User: How does a nanobody grip a surface with little charge to pair with? This site, on the DUF4440 domain-containing protein from Paramuricea clavata, combines a largely nonpolar helix face with proline-rich loops and a few strand residues.

Target sequence: MADVKAELQSRVAKLGECFVDKKPEEIINFYTDDCRVLPPGAPAVQGKEALKAFFGAMMKFVEKVDKVENNVLEIISMDGDLATSMNTDTTYDADGKIVVTNKSLTVWKKVDGLWQIHWTAWNGDKAAPTPA

Starting nanobody: QVQLQESGGGLEQPGGSLRLSCATSGVTFGSFGLGWYRQAPGKQRELVATFIFAGTTFYADFVEGRFTISRDNAKNTVYLQMNGLRPEDTAVYYCHALLFDGGYAKVEDYWGQGTQVTVSS

Backbone model:
């Protein structure tokens, strides 16, 4: 009996490595063809082609990112080839300083024996800075 | 229609401070990127600081903690507080927005006209 939480944890760990390696063409392979990604304060990104463009644009800003820690905290529900999890992620720069922390709700779909991200929404743990 | 208008540049002494402002219209603060680039004479335009989405900030290494990006959503304005200015900070500073159209897999850059920052001797 496979531990689904451990399997999802392995998937998000590899995803984090792809972000550090700045490989958007590999990142999109963690997502279903008809995925939907819901970033904070921006329109939904639908499908792998839009997602590739999304992550490619993000790479313009991530030169300082050294480490991404992704954690599956809890599987909220499971039914056949669908699973829903609560996750966190933390991004570090080369000096080991935390750049961002997020929490997320992720719907996974098992496609051809492999869990893929179908829908995900995230937001930061900290409010954006306001001017003094 | 996207409009970005910078202000707040000027001449300053080393160690001094300036606050740049960028008034925006046609840009949601939830856009993919909203921030600041600079271009010194004879050099390529380079990132200084930006918001990604509504909350994540990135700073170029040369900032070294001296600059802070912030925003006021009620005024549709993004700011760059520049402290500890050095002569190498002399450049035209541009407000930049990066808009993502998820339905068309398309990314568009928008630039303001720029504001000159000069740090003497």
């Amino acid at each position: 009996m496979a531990d689904v939480k451990a399997e999802l944890q392995s998937r998000v760990a590899k995803l984090g490595e792809c972000f550090v390696d700045k490989k958007p063409e590999e990142i999109i392979n963690f997502y279903t063809d008809d995925c939907r990604v819901l970033p904070p304060g921006a329109p939904a990104v639908q499908g792998k082609e839009a997602l590739k463009a999304f992550f490619g644009a993000m790479m313009k800003f991530v030169e300082k990112v050294d480490k991404v820690e992704n954690n599956v905290l809890e599987i909220i529900s499971m039914d056949g080839d669908l699973a829903t999890s609560m996750n966190t992620d933390t991004t570090y720069d080369a000096d080991g300083k935390i750049v961002v922390t997020n929490k997320s709700l992720t719907v996974w779909k098992k496609v051809d024996g492999l869990w893929q991200i179908h829908w995900t929404a995230w937001n930061g743990d900290k409010a954006a800075p306001t001017p003094a | 229609q996207v409009q970005l208008q910078e202000s707040g540049g000027g001449l300053e002494q080393p160690g001094g401070s300036l606050r740049l402002s960028c008034a925006t219209s046609g840009v949601t603060f939830g856009s993919f990127g909203l921030g600041w680039y600079r271009q010194a004479p004879g050099k390529q335009r380079e990132l200084v600081a930006t918001f990604i989405f509504a909350g994540t900030t990135f700073y170029a290494d040369f900032v070294e903690g001296r600059f802070t990006i912030s925003r006021d959503n009620a005024k549709n304005t993004v700011y760059l507080q520049m402290n500890g200015l050095r002569p190498e900070d002399t450049a035209v500073y541009y407000c930049h927005a990066l808009l993502f159209d998820g339905g068309y897999a398309k990314v568009e850059d928008y630039w303001g006209q720029g504001t000159q920052v000069t740090v003497s001797s």

Reply: Such a surface generally calls for burying nonpolar side chains in a matching shape, while exposed backbone offers hydrogen bonds. All structures and binding outcomes here are computed, not measured. Numbering runs sequentially along each chain, without an antibody scheme.

User: Does L98Y, in the binder's CDR3, weaken or strengthen binding to the target?

Reply: It weakens predicted binding. Binder L98 rests against target F61, and with tyrosine there the complex can no longer be placed reliably. A larger ring with a polar tip may not fit the space, so the starting design stays.

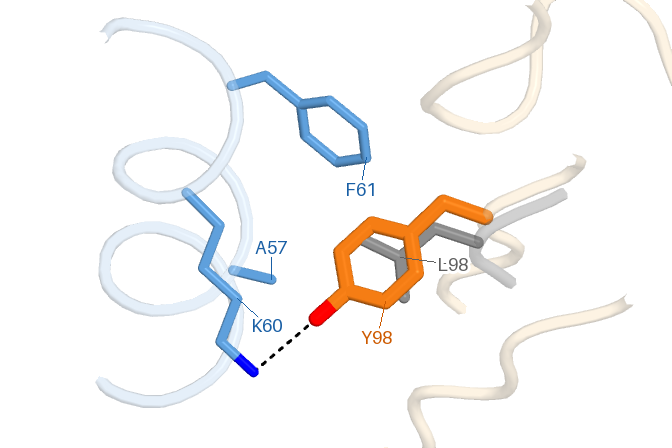
L98Y near target A57, K60 and F61, with the old side chain gray, the new one orange and target residues blue. Throughout, dashed lines are the polar contacts of just the one model drawn; a bond that most other predictions lack is treated as absent in the text.

User: Suppose L98F and F100A were introduced into the binder. What would happen to its binding?

Reply: It is predicted to weaken, so neither is kept. These CDR3 residues touch target F61 and F54 respectively, and the variant has no dependable pose. A ring at position 98 again looks suspect, although removing the ring at 100 could also contribute.

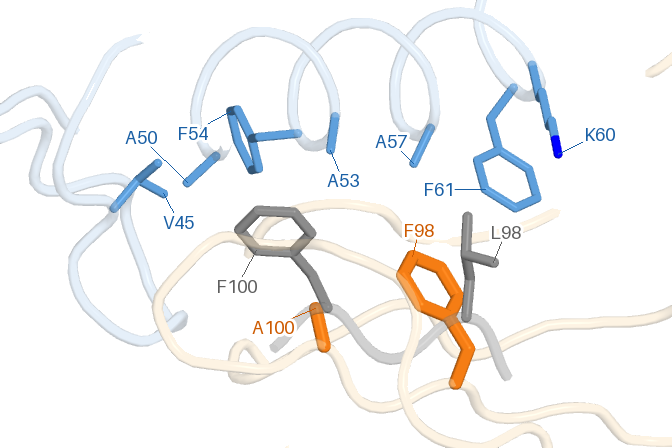
L98F and F100A with target V45, A50, A53, F54, A57, K60 and F61.

User: Does T50S, in CDR2, make this binder stickier to the target?

Reply: No, it is modelled as about equally sticky. Serine contacts target F61 as threonine does, which suggests that threonine's extra methyl group adds little. The binder keeps T50.

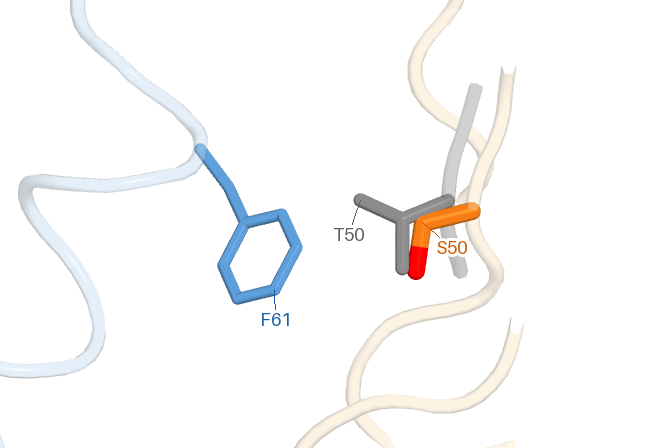
T50S beside target F61.

User: Claim: the variant with F32M and F58S is a better binder than the best design so far. Agree or disagree?

Reply: Disagree; predicted binding is about equal, and the pair is set aside. In CDR1, F32 covers target F54, A57, M58 and F61, while methionine reaches only the first two. In CDR2, F58 lies against target F61, V62 and V99, whereas serine hydrogen-bonds to the backbone of that F61. The new bond may offset some lost packing.

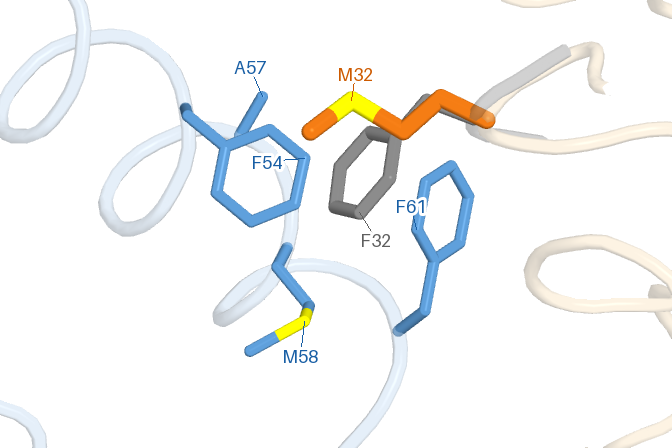
F32M with target F54, A57, M58 and F61.

User: What happens to binding if we go with G103N in CDR3?

Reply: It improves in the prediction, and G103N is carried forward. The glycine has no consistent contact, and asparagine only grazes target A50. The larger change is next door, where binder Y104 now hydrogen-bonds to the backbone of target P43 and settles against target A50 and F54. Replacing a flexible glycine may favor a loop shape that presents this tyrosine.

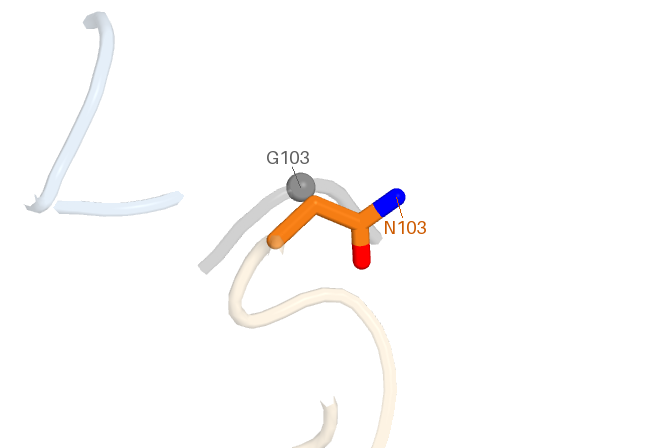
G103N, with no target residue near enough to be drawn.

User: Up, down, or flat: binding after F58K?

Reply: Far down, as computed, so F58 stays. Lysine gives up the ring's contacts with target V62 and V99 for target F61 and E63, making a backbone hydrogen bond to the first and a salt bridge to the second. The pose also shifts: binder V107 gains target A53, but binder F51 loses target P129, and binder F53 loses target P39 and W122. The charge pair apparently cannot repay the lost nonpolar packing.

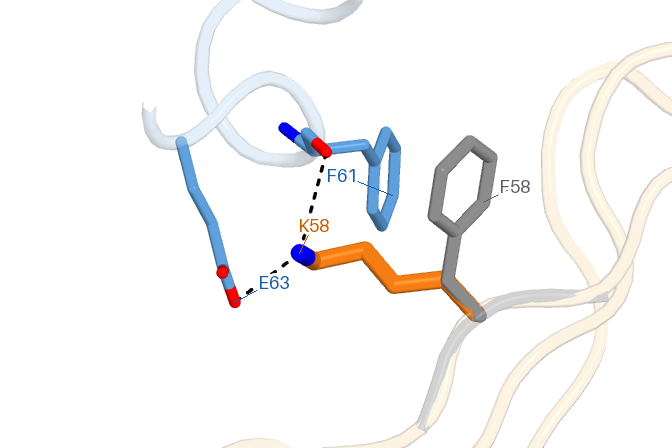
F58K with target F61 and E63, the old binder overlaid on the new pose.

User: Does F58I weaken or strengthen binding?

Reply: Neither; predicted binding is steady, and F58 remains. Phenylalanine sits against target V62 and V99, while isoleucine only brushes target F61 and V99. Together with the serine trial, this suggests that the ring is dispensable and that lysine's penalty involves its own charge or length.

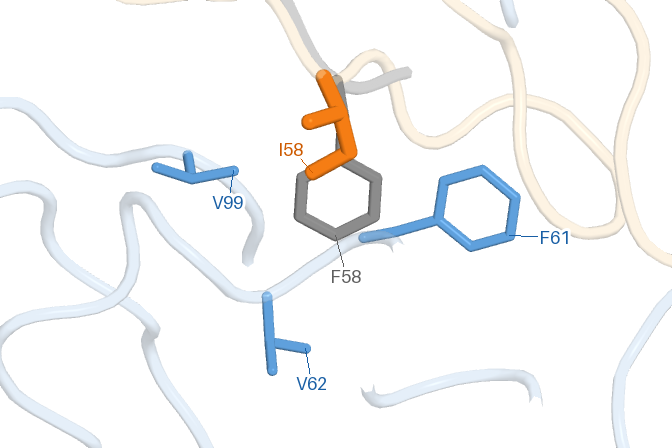
F58I with target F61, V62 and V99.

User: Suppose S31T were introduced into CDR1. What would happen?

Reply: Little change in binding is expected. Both residues merely skim target G41, so the added methyl group seems to find nothing to bury against. The binder retains S31.

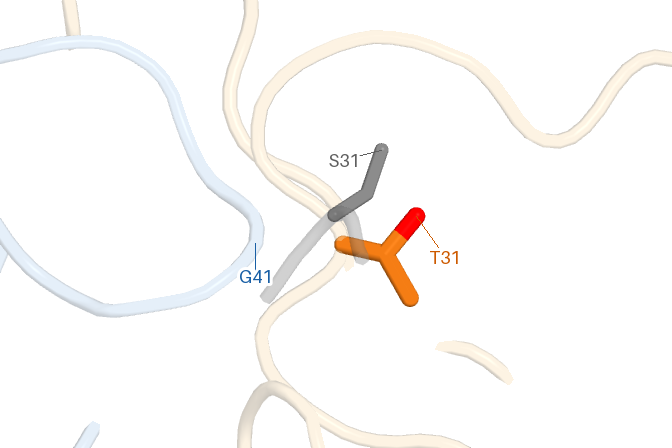
S31T beside target G41.

User: Do G33A and F53L together make the binder stickier?

Reply: Yes, it is predicted to be stickier, and both join G103N in the best design so far. In CDR1, alanine reaches target F61, where glycine has no lasting contact. In CDR2, leucine keeps target P39 and F54 but gives up the ring's contacts with target P40, M58 and W122. Binder Y104 also loses target A44. The new methyl may fill a gap, or leucine may fit more comfortably, but this trial cannot separate the two.

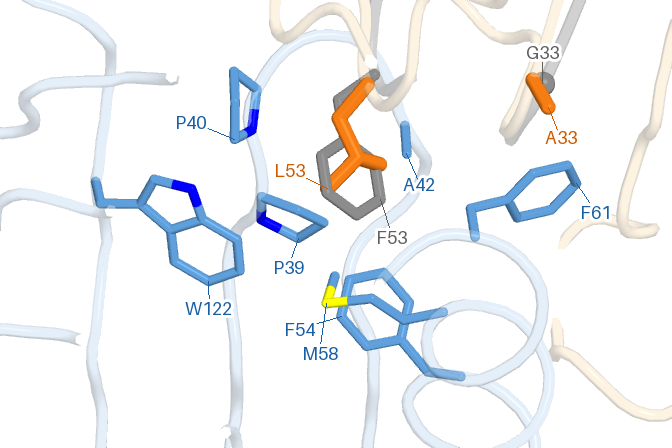
F53L and G33A with target P39, P40, A42, F54, M58, F61 and W122.

User: Claim: adding F32V and A54F to the binder beats the best design so far. Agree or disagree?

Reply: Disagree; it is modelled to bind far worse, and both are dropped. Valine keeps target A57 and F61 but no longer reaches target F54 and M58. Binder A54, in CDR2, lightly touches target G41 and A128, while its replacement leans on target P40. Elsewhere, binder L53 gains target M58 and binder D61 loses its packing with target K64. Thinner coverage of the helix, added bulk by the loop, or both could be responsible.

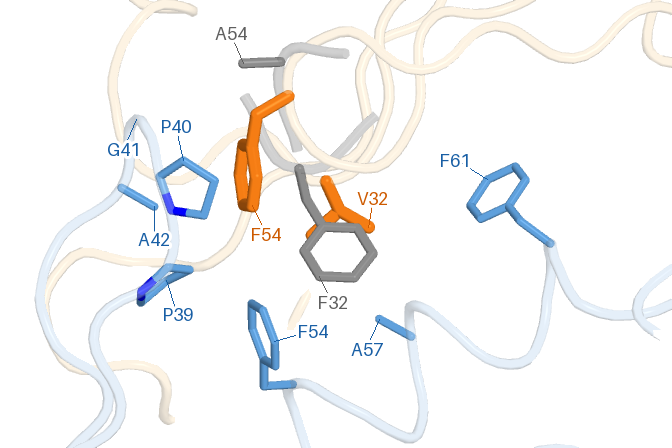
Binder F32V and A54F with target P39, P40, G41, A42, F54, A57 and F61.

User: What happens to binding if we go with L53H and L98H?

Reply: Predicted binding gets much weaker, so both leucines stay. Binder L53 meets target P39 and F54, and binder L98 meets target F61. The histidine variant yields no trustworthy arrangement to inspect. Polar rings plausibly suit these greasy spots poorly, though each one's share is unknown.

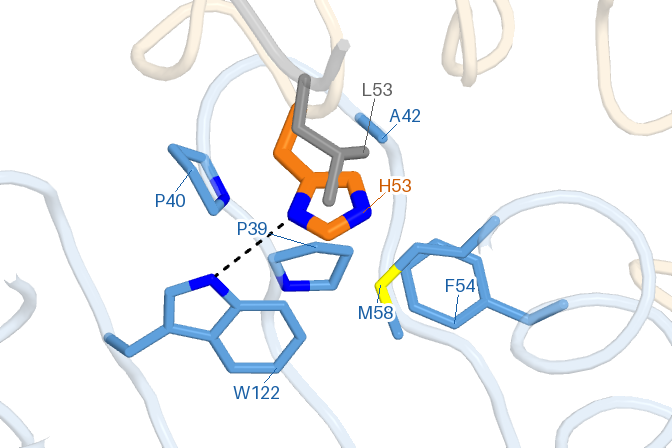
L53H with target P39, P40, A42, F54, M58 and W122.

User: Up, down, or flat: binding after G30S and Y104E?

Reply: Down, by prediction, and neither is adopted. In CDR1, G30 shares a backbone hydrogen bond with target G41, whereas serine rests on target P43. Binder Y104 bonds to the backbone of target P43 and covers target P43, V45, A50 and F54, while glutamate holds no stable contact. Binder F100 moves from target A57 to V45 and A50, and binder A105 also gains that A50. This apparently fails to make up for the lost tyrosine, the lost backbone bond, or both.

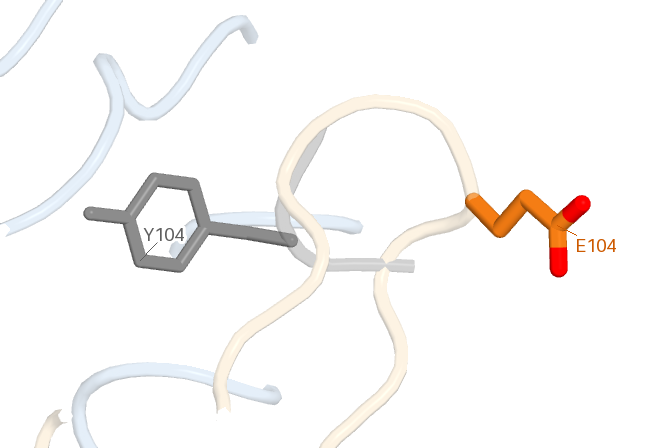
Y104E, with the old binder overlaid on the new pose and no target residue close enough to draw.

User: Does Y59R with Y104N weaken or strengthen binding?

Reply: It greatly weakens computed binding, so both tyrosines remain. In CDR2, Y59 has no regular partner, and arginine only grazes target K64. Asparagine at 104 loses all of the tyrosine's contacts. Binder F100 again trades target A57 for V45 and A50, binder V107 picks up that A57, and binder T57 loses target P129. Two setbacks now point toward Y104, although neither isolates it.

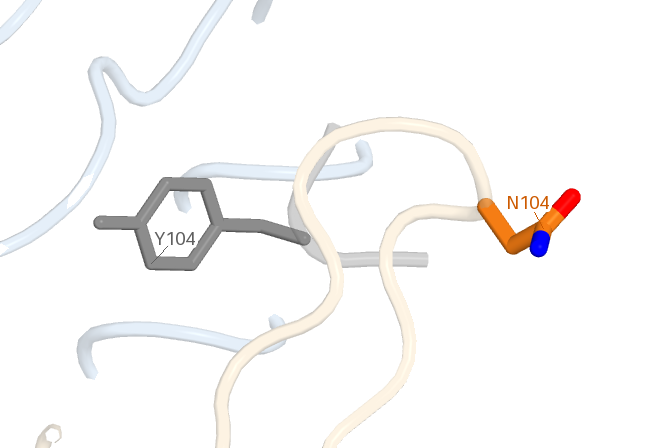
Y104N, with the old binder overlaid on the new pose and no target residue within drawing range.

User: Suppose Y59A were introduced. What would happen to binding?

Reply: Probably little change, according to the prediction, and Y59 is kept. Neither residue touches the target consistently, so this ring appears to contribute little to the interface.

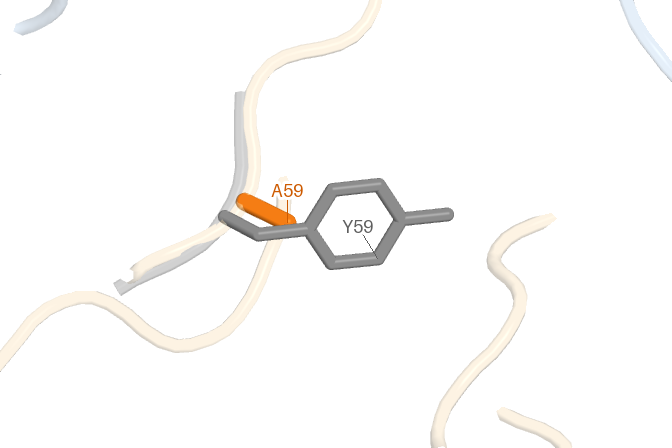
Y59A, with no target residue near enough to show.

User: Do G55S and V107A make this binder stickier?

Reply: Yes, stickier as modelled, and both are carried forward. In CDR2, G55 just brushes target A128 and P129, while serine sits more firmly on that A128. In CDR3, neither valine nor alanine at 107 makes a persistent contact. Binder S70 gains target P129, and binder F100 loses target F54. A closer fit to the target's C-terminal tail may help, but an indirect effect of V107A is also possible.

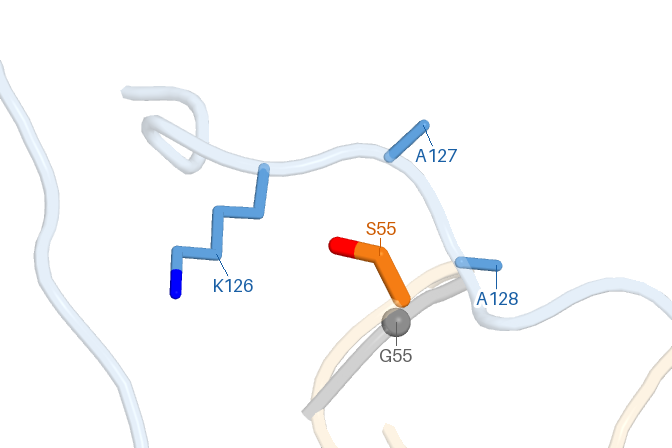
G55S with target K126, A127 and A128.

User: Claim: the variant with L53I and Y59I binds better than the best design so far. Agree or disagree?

Reply: Disagree; it is predicted to bind worse and is not kept. Isoleucine at 53 retains target F54 but exchanges target P39 for P40 and W122. Either residue at 59 scarcely reaches target K64. Meanwhile, binder F58 loses target V62, V65 and V99. Branching closer to the backbone at either position might nudge CDR2, but the contacts do not settle the cause.

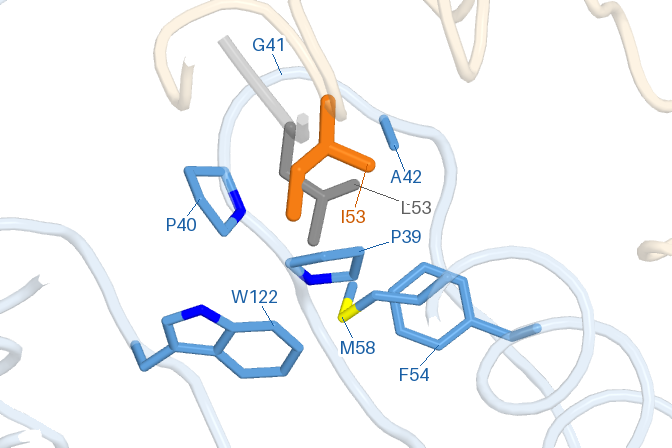
L53I with target P39, P40, G41, A42, F54, M58 and W122.

User: Which design comes out best overall?

Reply: The one carrying G33A, F53L, G55S, G103N and V107A. Its predicted binding is far better than the starting nanobody's, and its interface is modelled with confidence.

Final sequence: QVQLQESGGGLEQPGGSLRLSCATSGVTFGSFALGWYRQAPGKQRELVATFILASTTFYADFVEGRFTISRDNAKNTVYLQMNGLRPEDTAVYYCHALLFDGNYAKAEDYWGQGTQVTVSS

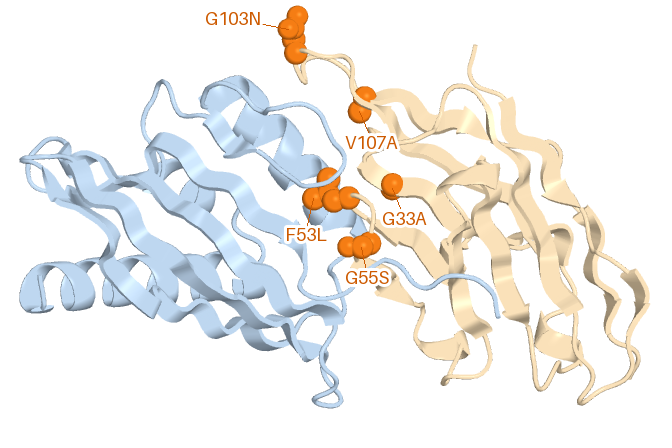
The whole final complex, with the target pale blue, the binder pale orange and side chains that differ from the start as orange spheres.

User: So what does this target want from a binder?

Reply: The predictions favor a closely fitted nonpolar cover over target F54 and F61. Binder F32 spans both, while a small A33, together with T50, I52 and L98, surrounds target F61. Leucine at binder position 53, introduced alongside A33, bridges target P39 and F54.

Around that core, they favor hydrogen bonds to the target's loop backbone from binder G30 and Y104, with N103 apparently helping the tyrosine ring into place. A small S55, introduced alongside A107, joins binder F51, T57 and framework residues S70, R71, D72 and Y79 along the target's tail. Binder D61 adds a salt bridge to target K64.

Binder positions 31 and 50 accept serine or threonine, 58 accepts isoleucine, and 59 accepts alanine. The predictions argue against rings at 98 and lysine at 58. From paired replacements only, they also caution against histidine or isoleucine at 53, valine at 32 combined with phenylalanine at 54, and exchanging Y104 for a shorter polar or charged side chain.